Designing a minibinder against integration host factor subunit beta

The starting design is an 86-residue helical minibinder that rests its first and third helices against a mostly helical patch of integration host factor subunit beta, a DNA-bending protein, here from Bacteroidota.

Target sequence: MRHLRSLKKRASYLQPHNKQGKTMRKADLVASIADKTGVAKVDVLVTMEAFFNEVKETLAKGENVYIRGFGSYVIKKRAKKIGRHIKKNKAIEIPEHFIPSFKPAKVFVEQVKEKVTSAPVDEGNED

Starting binder sequence: GPAERERRNWLEIEPIVENYLRPNNAYQAIAASPDADSPEGRRRKRALVRRMLGYLREALRKGLEVGDADAARYARRQLRIVRALQ

The two are predicted to dock like this:
Amino acid sequence: MRHLRSLKKRASYLQPHNKQGKTMRKADLVASIADKTGVAKVDVLVTMEAFFNEVKETLAKGENVYIRGFGSYVIKKRAKKIGRHIKKNKAIEIPEHFIPSFKPAKVFVEQVKEKVTSAPVDEGNED
Amino acid sequence: GPAERERRNWLEIEPIVENYLRPNNAYQAIAASPDADSPEGRRRKRALVRRMLGYLREALRKGLEVGDADAARYARRQLRIVRALQ
Repeated sequence: MRHLRSLKKRASYLQPHNKQGKTMRKADLVASIADKTGVAKVDVLVTMEAFFNEVKETLAKGENVYIRGFGSYVIKKRAKKIGRHIKKNKAIEIPEHFIPSFKPAKVFVEQVKEKVTSAPVDEGNED
Repeated sequence: GPAERERRNWLEIEPIVENYLRPNNAYQAIAASPDADSPEGRRRKRALVRRMLGYLREALRKGLEVGDADAARYARRQLRIVRALQ
């Protein structure tokens, strides 16, 4: 149960009536944060987009972002490898490159481990 | 019901504001670059301002239409700022 009448009203907005999907979209996340904090939805949206862009720009410079208790956005190096060009049936060299990655904090990992008992999972994702 | 209408209204407003943010971010990137005042930089900035104004007017119209006072306030403030860039 929400604690405030205005928050209860906003929480009702955030709870889809038909419960069709379990995917929370950005708009739903924004509304949920607005409801919990009392910050207007448009202001939450603008702030969230600025946060995402700041992380992207920082990683694009080769710098990591560390957020205690949540996780780290880091750059990972992928070694070069030999691939195959299907149309030419020839070996090709895929050069080394960098990718962004997220390393959840220990407390975050433990929370998911403890709370989630069943869910669709991504099989064999490589870090 | 009222909760479903409120959700529908936000789902219509959110993408308009997001669409405004893209040209705004691109504008800020050009303004911070060495080419900000070159003929090409100025031309690109003018085109981005036109796009920003379009989306902000749409956000203002929709906000007023559905009674979202916060969206309307935000759009009005940004319109004042962006018009000053012309």

On helix 1, the binder's W10 lies against the target's V30, K41, V42 and L45 and hydrogen bonds to the backbone of A27. Binder residues E14, V17, E18 and L21 continue the stripe. From helix 3, the binder's D70, R73 and Y74 meet the target around A40 to V46.

All structures and binding outcomes here are computed predictions, not measurements. Each variant is built on the best design so far, called the baseline, and compared with it. Substituted positions always belong to the binder.

What happens with E to W at position 18? The glutamate forms a salt bridge with the target's K26, while sitting near the like-charged E49.

Result: The calculation disfavors this variant. W18 rests against the target's E49 and the pose shifts. Losing the salt bridge probably costs more than the ring gains.

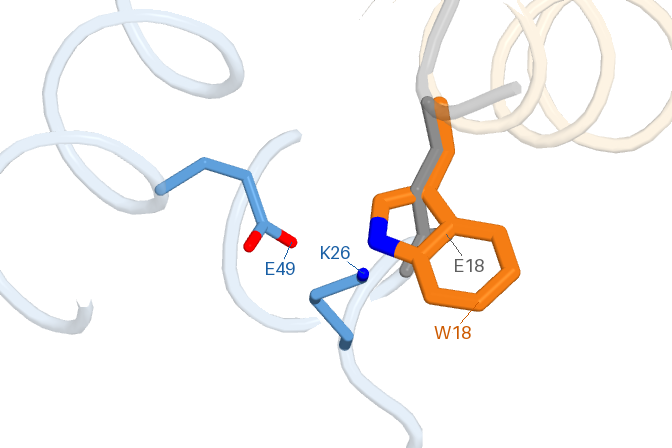
E to W at position 18 beside target K26 and E49, with the old side chain gray, the new one orange and target residues blue. Here and below, any dashes link polar atoms that lie close in one sampled model; the description keeps to bonds found in a majority of the models.

How does Q to E at position 78 fare? This helix 3 glutamine makes no lasting contact with the target.

Result: It is favored and becomes the baseline. E78 makes no lasting contact either, so the interface does not explain the gain.

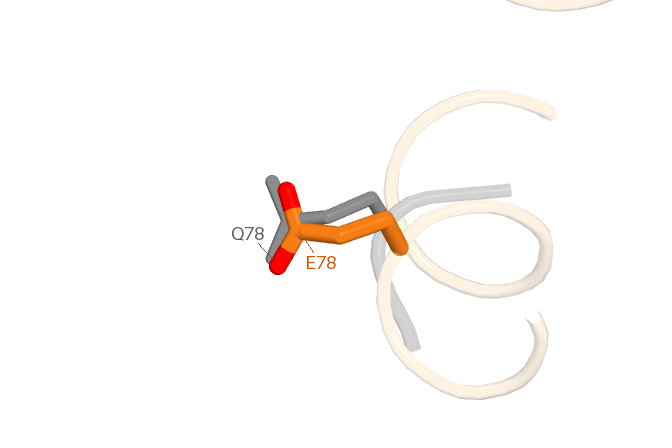
Q to E at position 78, with no target residue close enough to draw.

What about L to K at position 11? The leucine, on helix 1, only grazes the target's A27 and D28.

Result: The calculation is indifferent, and L11 stays. K11 forms a salt bridge with the target's D28, but the binder's R7 loses its own bridge to that residue, so one pairing may simply replace another.

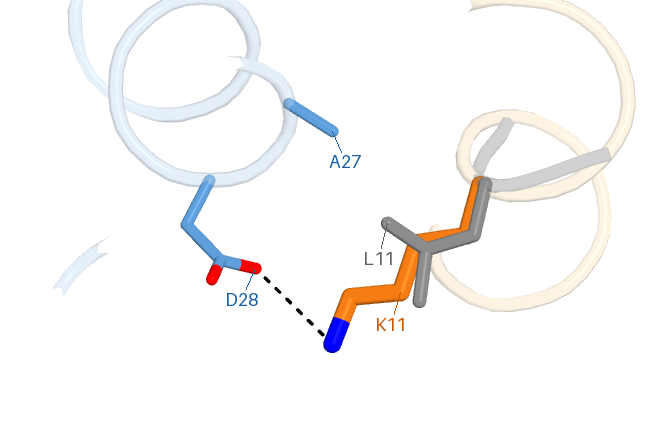
L to K at position 11, near target A27 and D28.

What does Y to D at position 74 do? The tyrosine reaches from helix 3 to cover the target's V42 and V46.

Result: This variant is strongly disfavored, and the model cannot place it reliably on the target. A short, charged side chain is likely a poor substitute for a ring over two hydrophobic valines.

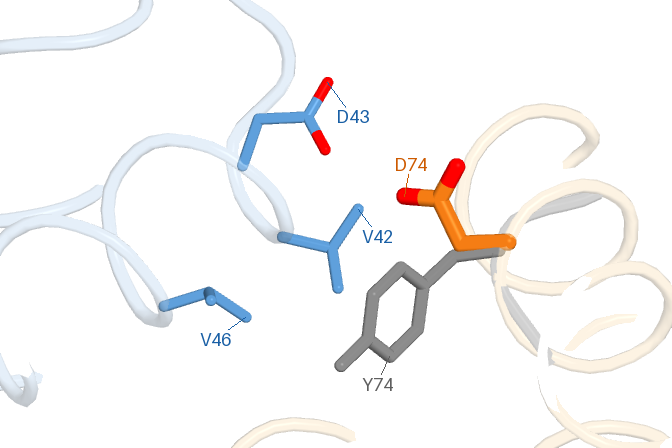
Y to D at position 74, with the variant laid onto the earlier pose near target V42, D43 and V46.

How does the design respond to N to F at position 25? The asparagine, far along helix 1, just brushes the target's N53.

Result: The calculation favors the phenylalanine, which is carried forward. F25 lies across the target's E49, A50 and N53, plausibly extending the buried surface. The binder's E14 also now sits near the target's like-charged E49.

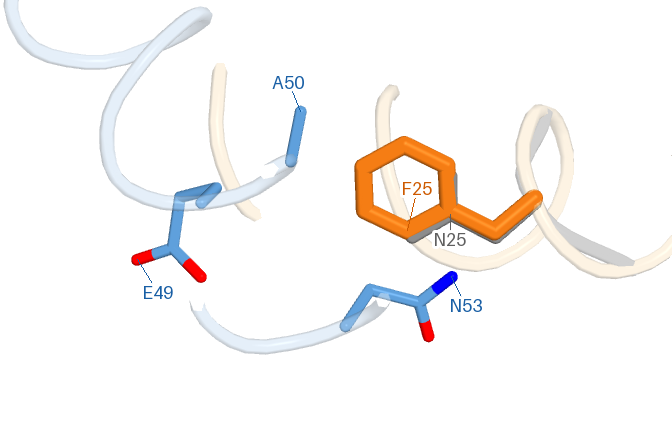
N to F at position 25, with the old binder laid onto the new pose beside target E49, A50 and N53.

And F to I at position 25? The ring in place spans the target's E49, A50 and N53.

Result: Isoleucine is disfavored, so F25 remains. I25 reaches only the target's N53, which suggests that the breadth of the ring matters beyond being hydrophobic.

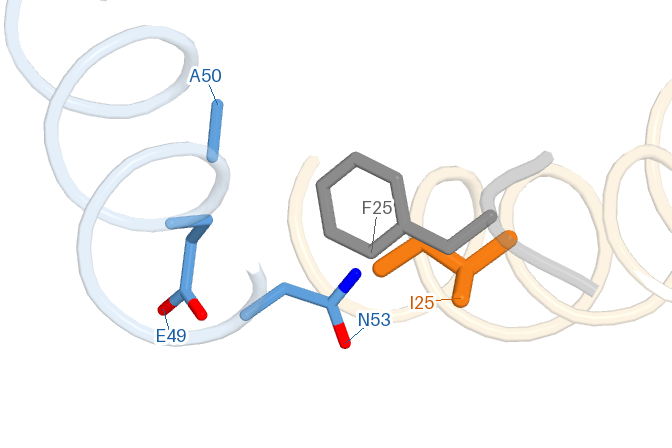
F to I at position 25, beside target E49, A50 and N53.

What comes of pairing E to L at position 14 with L to F at position 21? E14 touches the target's A27 and L45 and is near E49, while L21 sits against V46 and E49.

Result: The pair is disfavored. Both new residues keep the same packing partners, but the binder's V17 loses the target's V42, and F25 loses A50. A bulkier ring at 21 might hold the helix away, though the two effects cannot be separated.

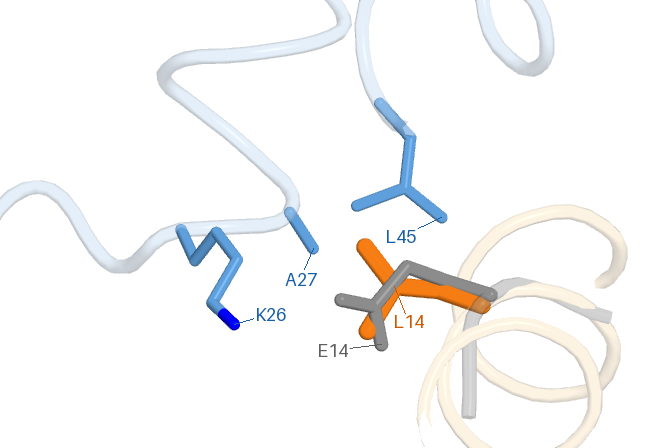
E to L at position 14, among target K26, A27 and L45.

What about L to I at position 21 together with A to P at position 71? L21 contacts the target's V46 and E49, and A71, on helix 3, skims V42.

Result: The calculation strongly disfavors the combination and finds no dependable binding pose. Proline may disrupt helix 3, and isoleucine branches differently from leucine, so either could be responsible.

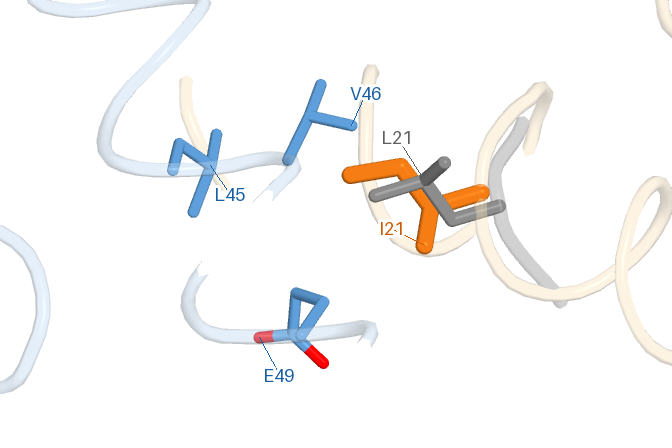
L to I at position 21, near target L45, V46 and E49.

How does L to E at position 21 fare alone? The leucine lies between the target's V46 and E49.

Result: Glutamate is heavily disfavored. It keeps contact with the target's V46 but loses E49. A negative charge probably suits neither the hydrophobic valine nor the acidic neighbor.

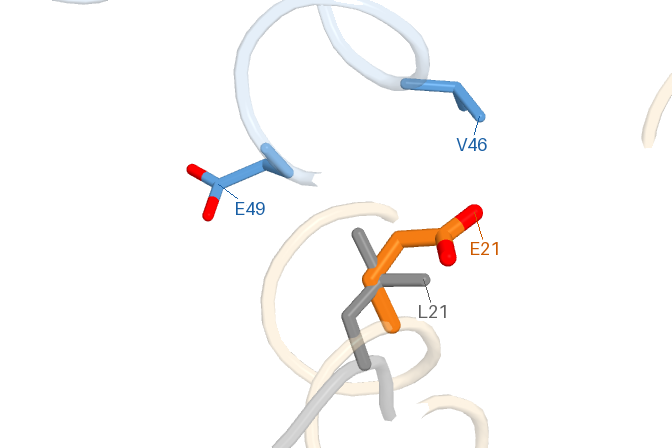
L to E at position 21, beside target V46 and E49.

What happens with D to K at position 70? This helix 3 aspartate touches A40, in a loop of the target.

Result: The variant is disfavored by a wide margin. K70 still touches the target's A40, so the contacts leave the drop unexplained. Greater length or reversed charge could play a part.

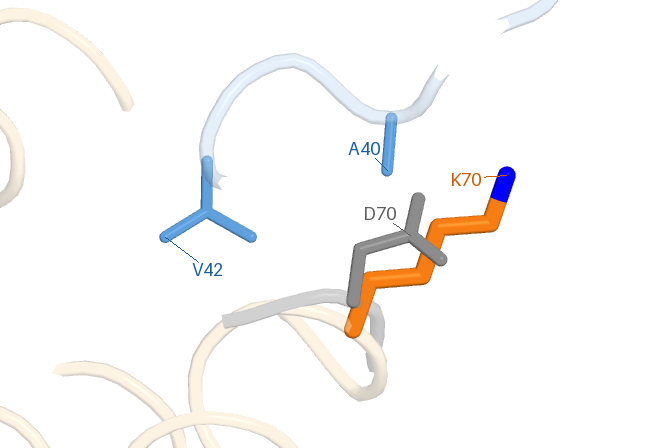
D to K at position 70, near target A40 and V42.

What do E to Q at position 14 and A to V at position 71 do together? E14 lies on the target's A27 and L45, near the acidic E49, and A71 makes only glancing contact with V42.

Result: The pair is favored, and both substitutions enter the baseline. Q14 keeps the packing without the like charge, and V71 settles against the target's V42, although the binder's W10 loses its hydrogen bond to A27. Reduced repulsion, fuller packing or both may account for the gain.

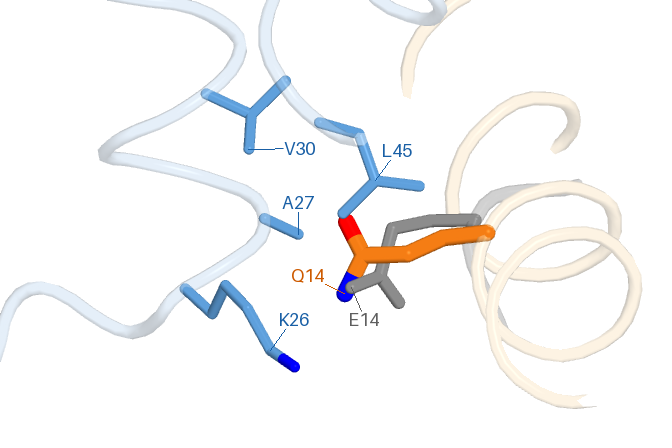
E to Q at position 14, among target K26, A27, V30 and L45.

How about D to E at position 35? The aspartate sits in a binder loop with no regular target contact.

Result: The prediction is essentially unchanged, and D35 stays. The slightly longer acid finds no partner on the target either.

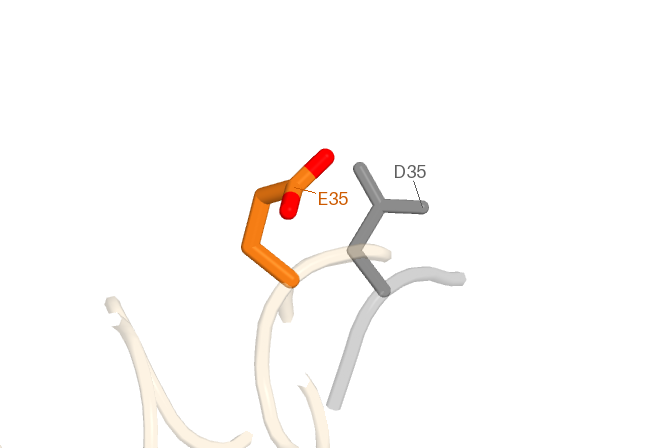
D to E at position 35, with no target residue within drawing range.

What follows from L to F at position 21 plus R to I at position 73? L21 meets the target's V46 and E49, and R73 forms a salt bridge with D43.

Result: Together they are strongly disfavored. F21 adds contact with the target's L45, but I73 engages nothing steadily, and the binder's F25 again loses A50. The missing salt bridge is a plausible cost, though the ring at 21 may share the blame.

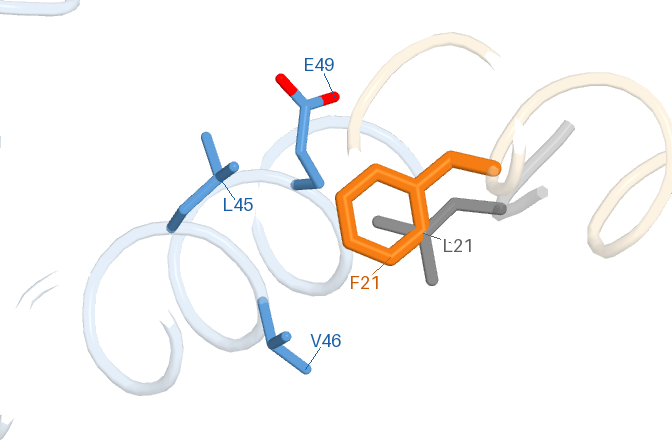
L to F at position 21, beside target L45, V46 and E49.

What about R to Q at position 5 with V to I at position 17? R5 has no persistent target contact, while V17 nestles against the target's V42 and L45.

Result: The calculation shows no real preference, so neither is kept. Q5 remains free, and I17 has the same partners as valine, suggesting room for either small branched side chain.

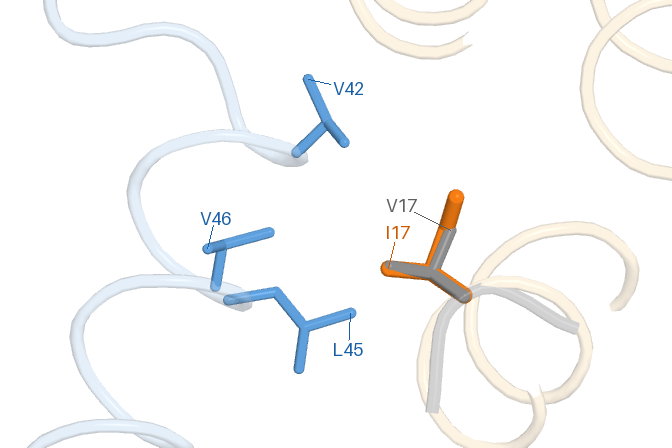
V to I at position 17, near target V42, L45 and V46.

How does D to Y at position 70 compare? The aspartate is still in contact with the target's A40.

Result: Tyrosine is sharply disfavored, though it too touches the target's A40. The contacts again offer no explanation. Since lysine also fares badly, the site may need a short side chain, a negative charge or both.

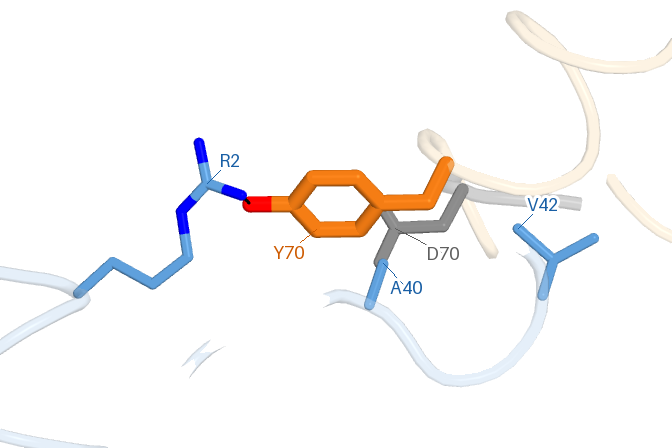
D to Y at position 70, near target R2, A40 and V42.

What does G to A at position 63 do? The glycine lies in helix 2 and does not engage the target.

Result: The outcome is neutral, and G63 is retained. The added methyl group picks up no steady target contact.

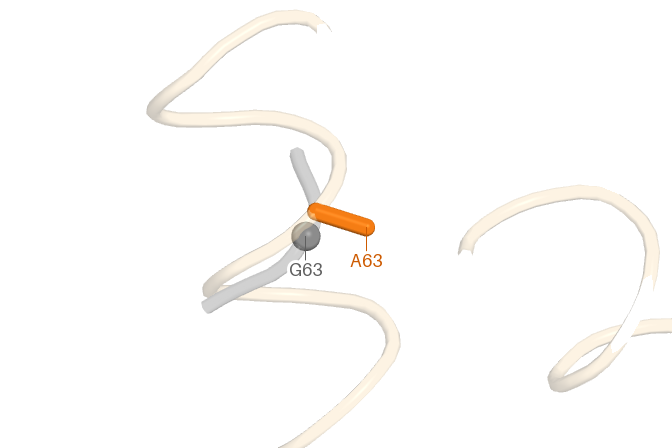
G to A at position 63, with no target residue near enough to show.

And R to E at position 7 alongside L to E at position 64? In this baseline, neither R7 on helix 1 nor L64 on helix 2 holds a steady contact with the target.

Result: The pair is neither favored nor disfavored, and the baseline stands. E7 comes near the target's like-charged D28 with no evident net penalty, while E64 finds no partner.

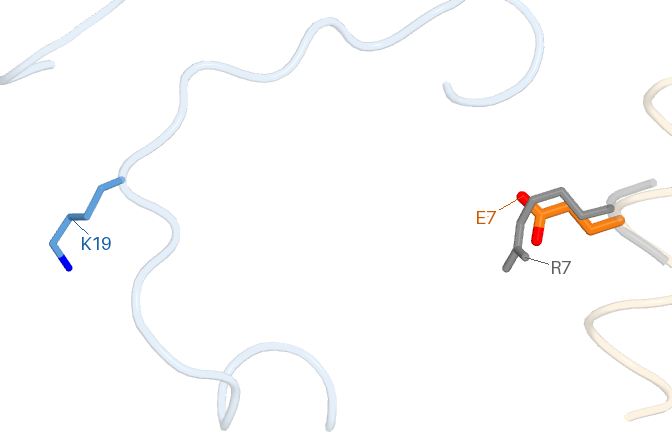
R to E at position 7, shown with target K19.

What happens with G to P at position 54? This helix 2 glycine has no sustained contact with the target.

Result: The calculation registers little difference, so G54 stays. Proline often strains a helix, but here it makes no steady target contact and leaves predicted binding about the same.

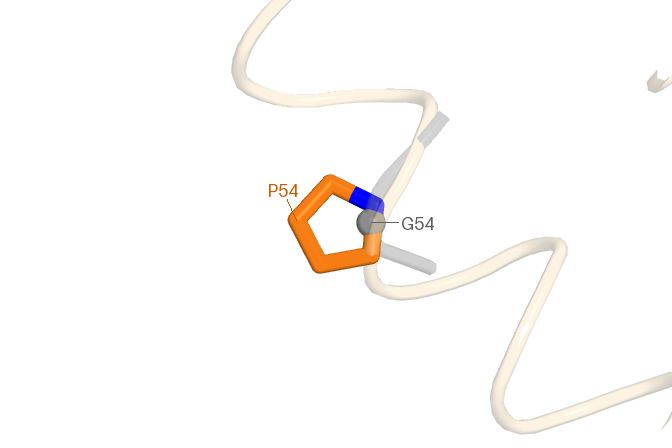
G to P at position 54, with the old binder laid onto the new pose and no target residue close enough to draw.

The best design overall carries E to Q at position 14, N to F at position 25, A to V at position 71 and Q to E at position 78. The calculation favors it strongly over the start and models its interface with confidence.

Final binder sequence: GPAERERRNWLEIQPIVENYLRPNFAYQAIAASPDADSPEGRRRKRALVRRMLGYLREALRKGLEVGDADVARYARRELRIVRALQ

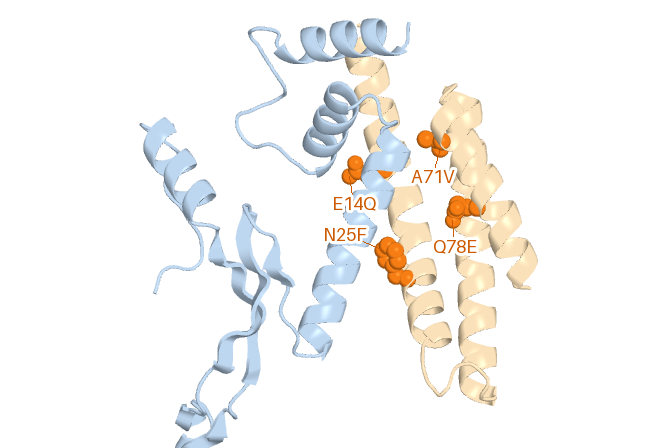
The final complex, with the target pale blue, the binder pale orange and side chains that differ from the start as orange spheres.

The predictions favor a binder that covers the target's hydrophobic V42, L45 and V46. The binder's W10, V17, L21, V71 and Y74 do this, with leucine the preferred residue tried at 21 and isoleucine apparently tolerated at 17. A broad ring at 25 extends the cover over the target's E49, A50 and N53. Neutral Q14, against the target's A27 and L45, is favored jointly with V71.

Around that core, the modelled interface uses complementary charges: binder E6 with target K41, E18 with K26, and R73 with D43. It also favors the short, acidic D70 beside the target's A40, and E78 for reasons the contacts do not reveal.

The predictions argue against acids at binder positions 21 and 74, lysine or tyrosine at 70, tryptophan at 18 and isoleucine at 25. Phenylalanine or isoleucine at 21, leucine at 14, proline at 71 and isoleucine at 73 also call for caution, though each appears only in a disfavored pair.